# A two-helix minibinder against a helicase-like domain

The surface we are looking at belongs to a DNA2/NAM7 helicase-like C-terminal domain-containing protein from Chloroflexota. It brings together a proline-rich stretch near the start of the chain, neighboring helices, and a loop bearing arginines. A 64-residue minibinder lays two helices across it.

Target sequence: MRKAIQPAFPLVFLDVRNERESDGQKSSNAEARAARAVVQALLMRGIAQKDIGIIAPFRAQVANVRRHLFSDHKMSGWQALSPASPMSIDTVDRFQGGERLVIIMSFATSQTPGAESPLREFLTNPTRLNVALTRAQRKLIVVGCAPALETLPHFQRLLAYCRSMDTVITYCE

Starting binder: MKSEKEKELEKFLDRLYDEKEKAYEQARKEFPGMSEEDKLEFNIKVVIEFFKKSREFYEKFEKR

Predicted starting complex, target first:
Amino acid sequence: MRKAIQPAFPLVFLDVRNERESDGQKSSNAEARAARAVVQALLMRGIAQKDIGIIAPFRAQVANVRRHLFSDHKMSGWQALSPASPMSIDTVDRFQGGERLVIIMSFATSQTPGAESPLREFLTNPTRLNVALTRAQRKLIVVGCAPALETLPHFQRLLAYCRSMDTVITYCE
Amino acid sequence: MKSEKEKELEKFLDRLYDEKEKAYEQARKEFPGMSEEDKLEFNIKVVIEFFKKSREFYEKFEKR
């Protein structure tokens, strides 16, 4: 977790494995919990809520992340988190034109996407991926299953860079 | 966040972000027929270079 939130490591891949959970095709509970842990750590370091954005490909995962953040009584005790929070949590399509100092991108990956799955359609859409990858002004934290994402060419270059910096970090609860 | 050192860091990182955006715009002007796939591949390279430069500057900043 230390490298995941340090300013000196502006691109981090948080590798989240979700093999034992029964998620839908458009959600990942393990990624939502990982995103919550990252937000908690950022807030503890004094990053303002308004400077944090969370992007996911599907409304189902956006709702899932919001549920984990706003239903956790520990989060409400540190800095008042509510549905009216200035933290942006949205799909790529609704995030266009917005930038944040720190972006957490949750891909909702639980396994390698099937050829016709909604996730593969998203992960091969150049316009949506471009938005997802370019919203961070200082720091991008990618959350997902690294083996699953590595099957796609566009993520291979990103993961290779993160590996060269030792910033592919396994998230363990 | 009001220290002169921190203000210097923020100015540099803002300039790097602006240079990243300009690099993408310049490529669009020079190669207007780029496919959406080629645009994404180019942007991934630009984004990685942006993060690499940010990391290098943080390292120098911390040593000062």

Every structure and binding effect here is inferred by computation, not observed in an experiment. All mutations are in the binder, and each design is built from, and compared with, the best design so far.

## Along the binder's second helix

We begin with Glu41→Gln and Phe51→Glu, a pair that ranks worse than the start. Gln41 gives up the salt bridge to the target's Arg157. Phe51 lay against the target's Pro10, Leu11 and Leu140; glutamate keeps Pro10 and hydrogen-bonds to Tyr161, but leaves both leucines. A charge probably suits that greasy patch poorly, though this design cannot separate the two mutations.

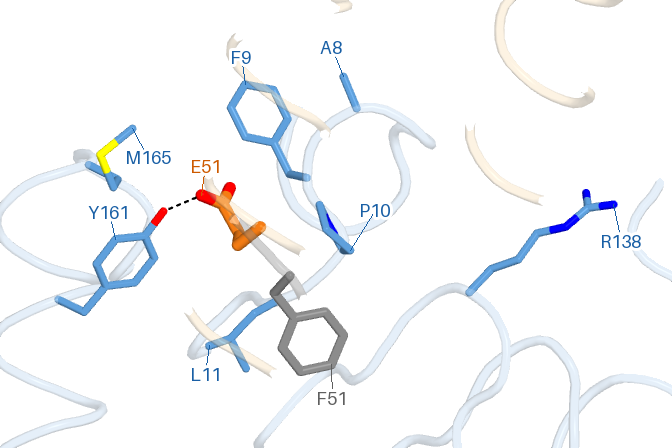
Phe51→Glu near the target's Pro10, Leu11 and Tyr161, with the old side chain in gray, the new one in orange and target residues in blue. Here and below, any dashes link polar atoms that lie close in one sampled model; the text goes by what most predictions agree on, which may be fewer bonds.

Arg55→His is predicted to boost binding, and we carry it forward. Like arginine, histidine hydrogen-bonds to the backbone of the target's Ala8 and touches Phe9 and Met165, although the contact with Pro10 drops away. A compact ring may hold that bond with less loss of flexibility, but the contacts show no obvious gain.

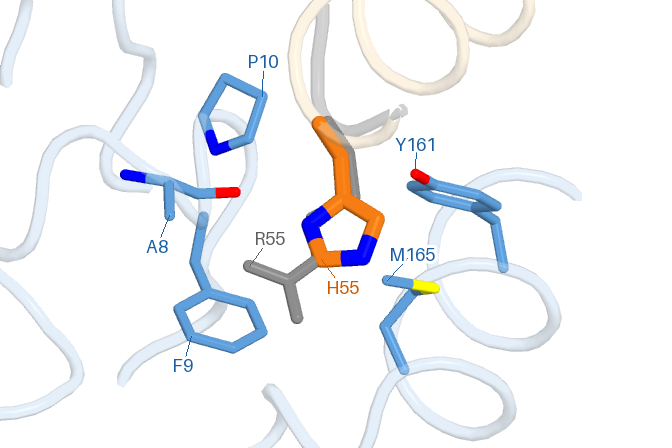
Arg55→His beside the target's Ala8, Phe9, Pro10 and Met165.

Lys45→Ala leaves the ranking about the same, so lysine stays. It lies against the target's Arg157, positive charge beside positive charge, whereas alanine hardly reaches it. Perhaps relieved repulsion and lost packing cancel, or neither matters much.

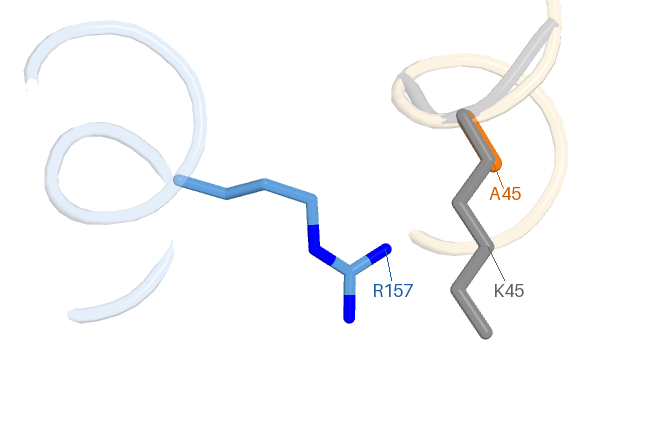
Lys45→Ala next to the target's Arg157.

With His55→Leu, the design ranks far worse. No reliable bound arrangement emerges, so we have no new contacts to inspect. Arginine and histidine can both donate a side-chain hydrogen bond to the backbone of the target's Ala8. Leucine cannot, which suggests that this bond matters.

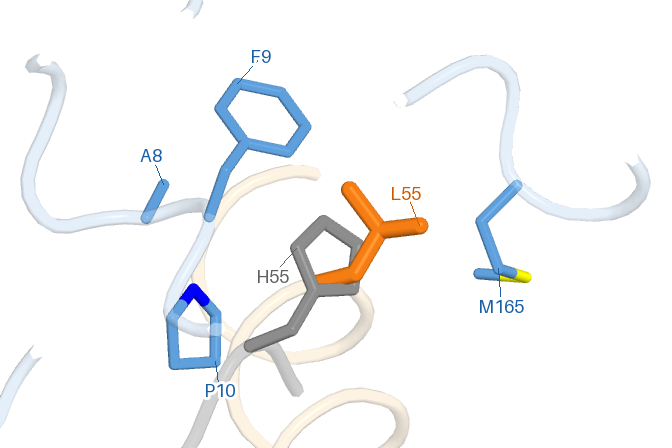
His55→Leu, shown with the target's Ala8, Phe9, Pro10 and Met165.

## Both helices and the target's central region

Next come Tyr24→Thr on the first helix and Glu36→Asn on the second. Together they rank better, and both enter the best design so far. Tyr24 rested on the target's Thr134, while the smaller threonine rests on Asn130; position 36 stays against Pro126. The binder's Tyr17 and Lys20 now hydrogen-bond to the backbone of the target's Thr134, while the binder's Glu37 lets go of the target's His154. Removing a bulky ring may let the first helix settle closer, but we cannot credit either mutation alone.

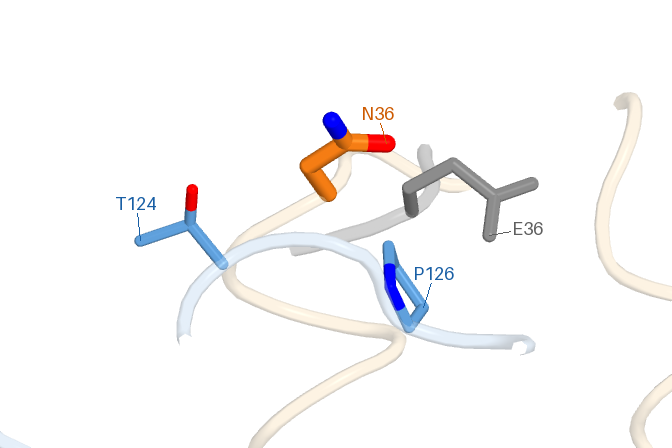
Glu36→Asn near the target's Thr124 and Pro126, with the old binder laid onto the new pose.

Tyr17→Arg is predicted to diminish binding. Tyrosine touches the target's Ala136 and Gln137 and bonds to the Thr134 backbone; arginine touches only Gln137 and bonds to that residue's backbone instead. The salt bridges from the binder's Asp14 and Glu21 to the target's Arg138 and Arg135 also disappear, although the binder's Glu10 picks up Arg138. The flat ring probably seats this helix better than a flexible positive chain beside an already positive loop.

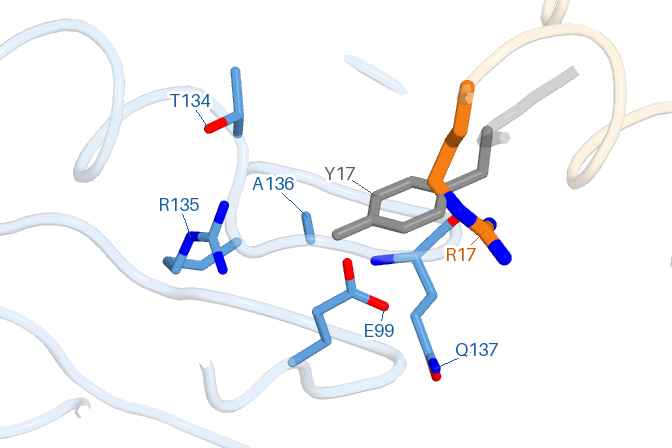
Tyr17→Arg among the target's Thr134, Arg135, Ala136 and Gln137.

## The second helix and the target's hydrophobic face

Trimming a carbon with Ile44→Val makes no appreciable difference to the ranking, and is not kept. Valine meets the same target residues, His154, Arg157 and Leu158, so the extra carbon seems dispensable.

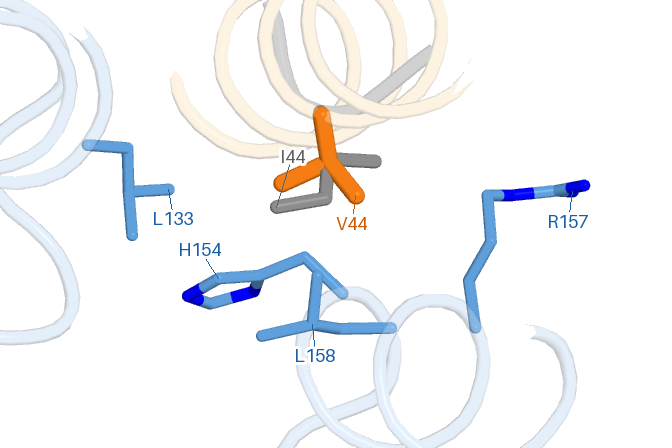
Ile44→Val against the target's His154, Arg157 and Leu158.

Lys52→Arg also ranks about level, and we retain lysine. Either long, positive side chain lies against the target's Tyr161, and arginine finds no additional partner.

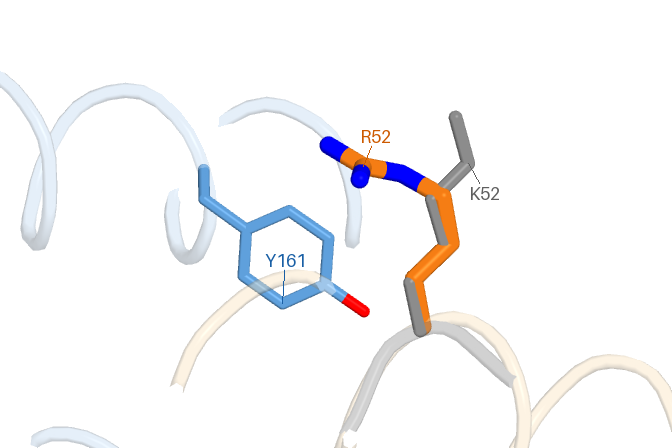
Lys52→Arg alongside the target's Tyr161.

Phe51→Val is predicted to diminish binding sharply. Valine still touches the target's Pro10 and Leu11, but trades Leu140 for Tyr161. The whole binder shifts, and its Tyr17 and Lys20 lose their bonds to the backbone of the target's Thr134. Being hydrophobic is evidently not enough here. Both glutamate and valine miss Leu140, so the size and reach of the phenyl ring probably count.

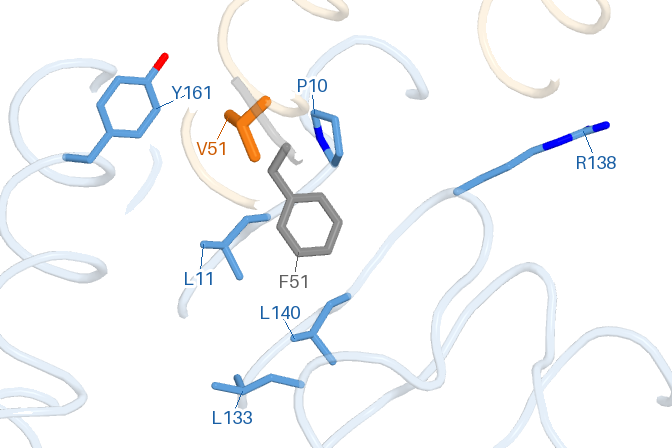
Phe51→Val with the target's Pro10, Leu11, Leu140 and Tyr161.

Combining Glu41→Ser with Ile44→Met leaves the ranking essentially unchanged, and neither is adopted. Serine gives up the salt bridge and only grazes the target's Arg157. Methionine keeps isoleucine's partners and also reaches the target's Leu133. Either the salt bridge is worth little, or the added packing makes up for it.

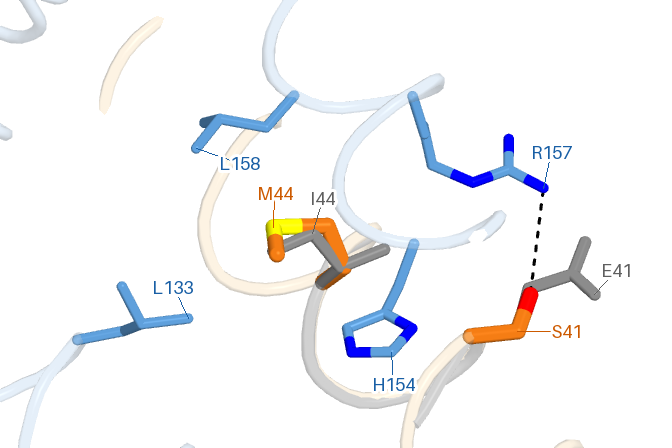
Ile44→Met and Glu41→Ser near the target's Leu133, His154, Arg157 and Leu158.

The design with Ile48→Tyr and Lys52→Arg ranks worse. Tyrosine keeps isoleucine's contacts with the target's Arg157, Leu158 and Tyr161 and adds Leu11, while position 52 goes from packing against Tyr161 to a backbone hydrogen bond with it. On the other helix, the binder's Tyr17 loses its hold on the target's Thr134 and Ala136. Because Lys52→Arg was neutral alone, suspicion falls on Tyr48, whose bulk may nudge the binder out of position.

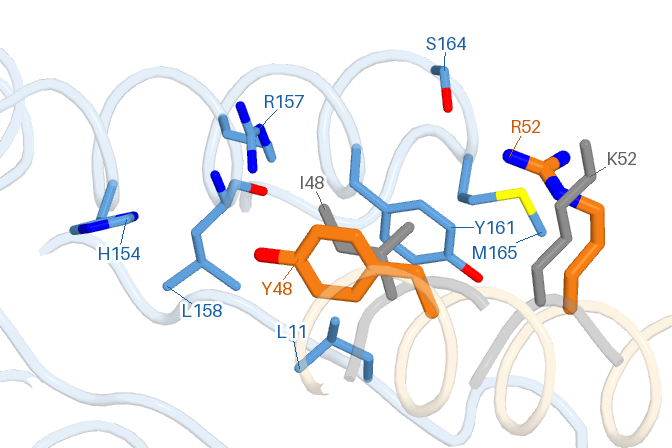
Ile48→Tyr and Lys52→Arg by the target's Leu11, Arg157, Leu158 and Tyr161.

Now take Ile44→Met by itself: predicted binding holds steady, so isoleucine remains. Methionine again adds the target's Leu133, without evident benefit. That suggests it was not hiding a large cost from Glu41→Ser, and makes Phe51→Glu the likelier cause of the decline in our first design.

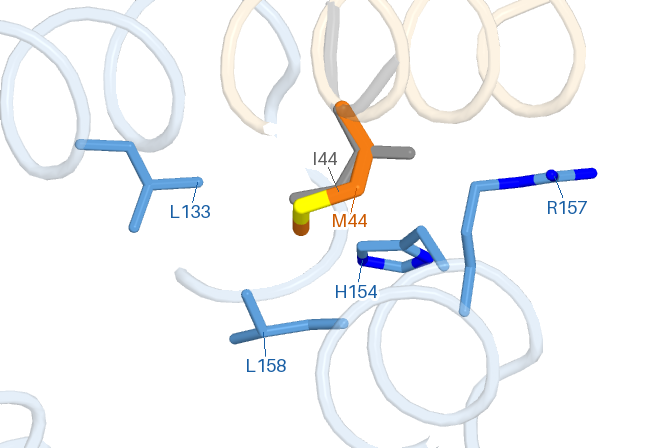
Ile44→Met beside the target's Leu133, His154, Arg157 and Leu158.

## The first helix, from the arginine loop to Asn130

For Asp14→Phe, the prediction is diminished binding. Aspartate forms a salt bridge with the target's Arg138, while phenylalanine finds no lasting partner. This charge pair appears to contribute more than the one at binder position 41.

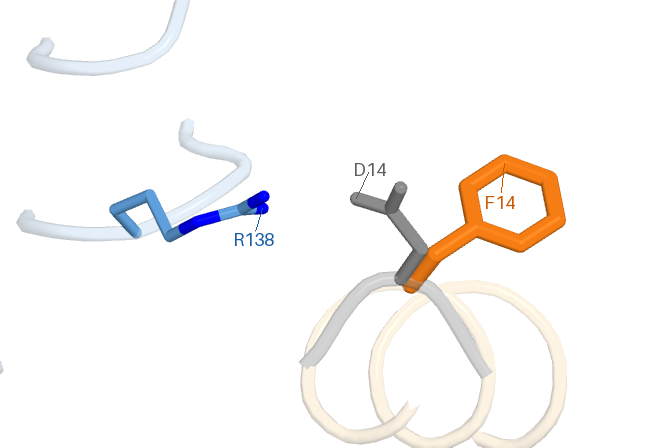
Asp14→Phe opposite the target's Arg138.

Thr24→Gln ranks on a par with the best design so far, which keeps its threonine. Glutamine replaces packing against the target's Asn130 with a hydrogen bond to it, apparently an even exchange.

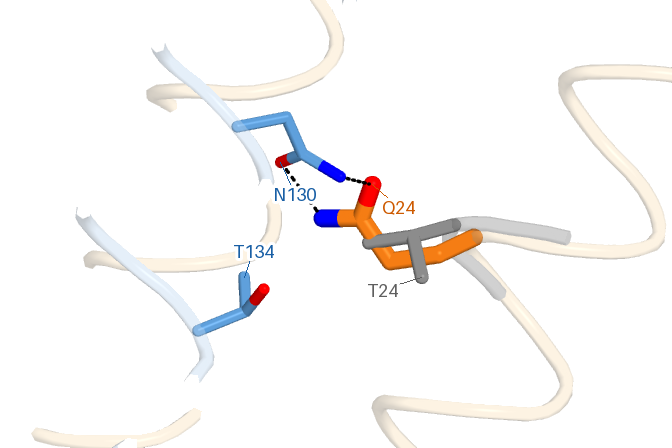
Thr24→Gln near the target's Asn130 and Thr134.

Lys20→Met is predicted to boost binding and is carried forward. Methionine stays against the target's Thr134 but loses lysine's bond to that backbone, while the binder's Thr24 gains a hydrogen bond to the target's Asn130. Taking a charge away from water is costly, so a neutral chain of similar length may fit here more cheaply, even without the bond.

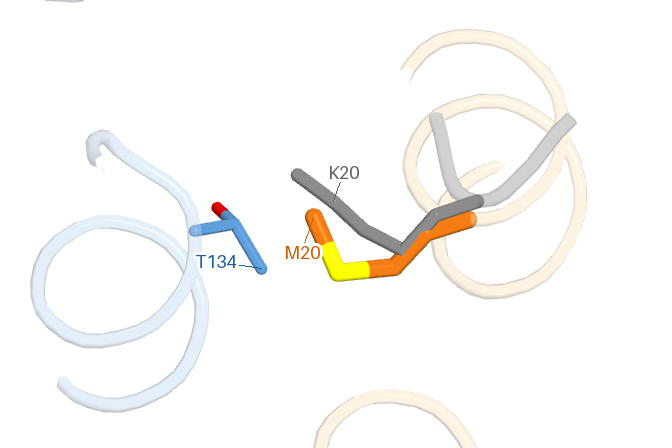
Lys20→Met against the target's Thr134.

## Around the target's Pro126 and Gln137

On the second helix, Leu40→Gln ranks neither better nor worse, and leucine stays. Glutamine preserves the contacts with the target's Thr124, Pro126 and His154 and adds hydrogen bonds to the backbone of Leu123 and Thr124. Those bonds may merely repay the cost of pulling an amide out of water.

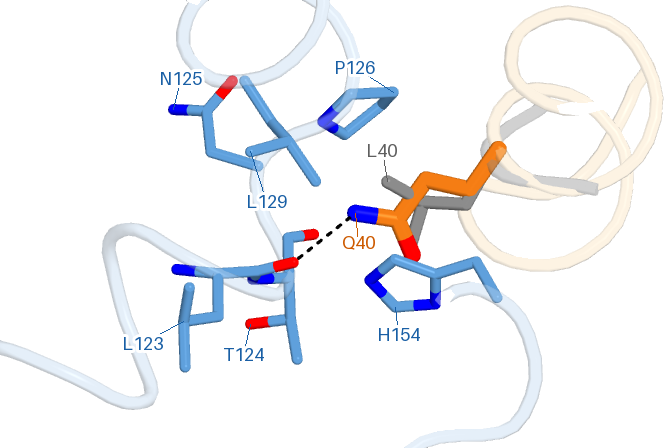
Leu40→Gln among the target's Leu123, Thr124, Pro126 and His154.

On the first helix, Leu13→Val with Tyr17→Leu ranks far worse. Position 13 moves from the target's Arg138 to Gln137. Leu17 keeps only Gln137, losing tyrosine's contacts with Glu99, Thr134 and Ala136, including the backbone hydrogen bond. The salt bridges from the binder's Asp14 and Glu21 go too. This echoes Tyr17→Arg and points toward the missing tyrosine, though Val13 may share the responsibility.

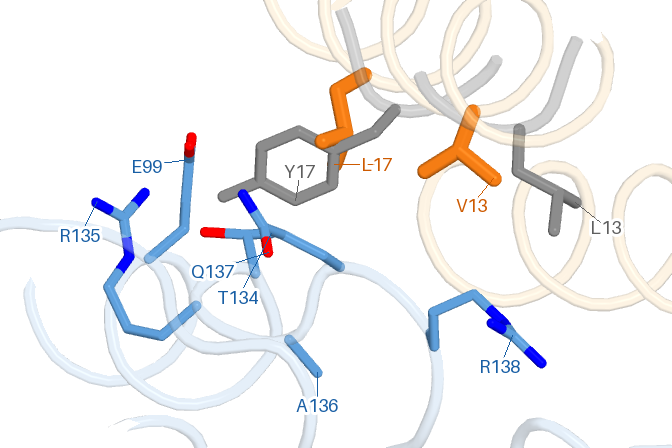
Tyr17→Leu and Leu13→Val beside the target's Glu99, Thr134, Ala136, Gln137 and Arg138.

## The interface as a whole

The best design overall carries Lys20→Met, Tyr24→Thr, Glu36→Asn and Arg55→His. It ranks far better than the start, and its interface is predicted with confidence.

Final binder: MKSEKEKELEKFLDRLYDEMEKATEQARKEFPGMSNEDKLEFNIKVVIEFFKKSHEFYEKFEKR

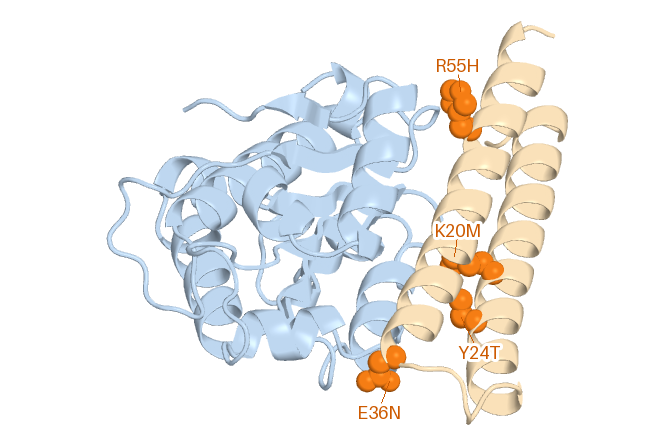
The final complex, with the target in pale blue, the binder in pale orange and side chains that differ from the start as orange spheres.

So what does this target want? On the binder's second helix, the predictions favor a large hydrophobic ring at 51, reaching the target's Pro10, Leu11 and Leu140, and a hydrogen-bond donor at 55 for the Ala8 backbone, with histidine the best of those tried. They prefer isoleucine to a bulky ring at 48, and accept valine, isoleucine or methionine at 44. Positions 40, 41, 45 and 52 look more forgiving.

On the first helix, they favor tyrosine at 17, spanning the target's Thr134 to Gln137, an acid at 14 facing Arg138, and neutral methionine at 20. Threonine or glutamine serves at 24, tested alongside asparagine at 36 on the second helix.

The predictions argue against shrinking or charging position 51, losing the donor at 55 or the acid at 14, and replacing Tyr17. Extra contacts alone are not rewarded, especially when they come with a looser hold by the first helix on the target's Thr134 and the loop beside it.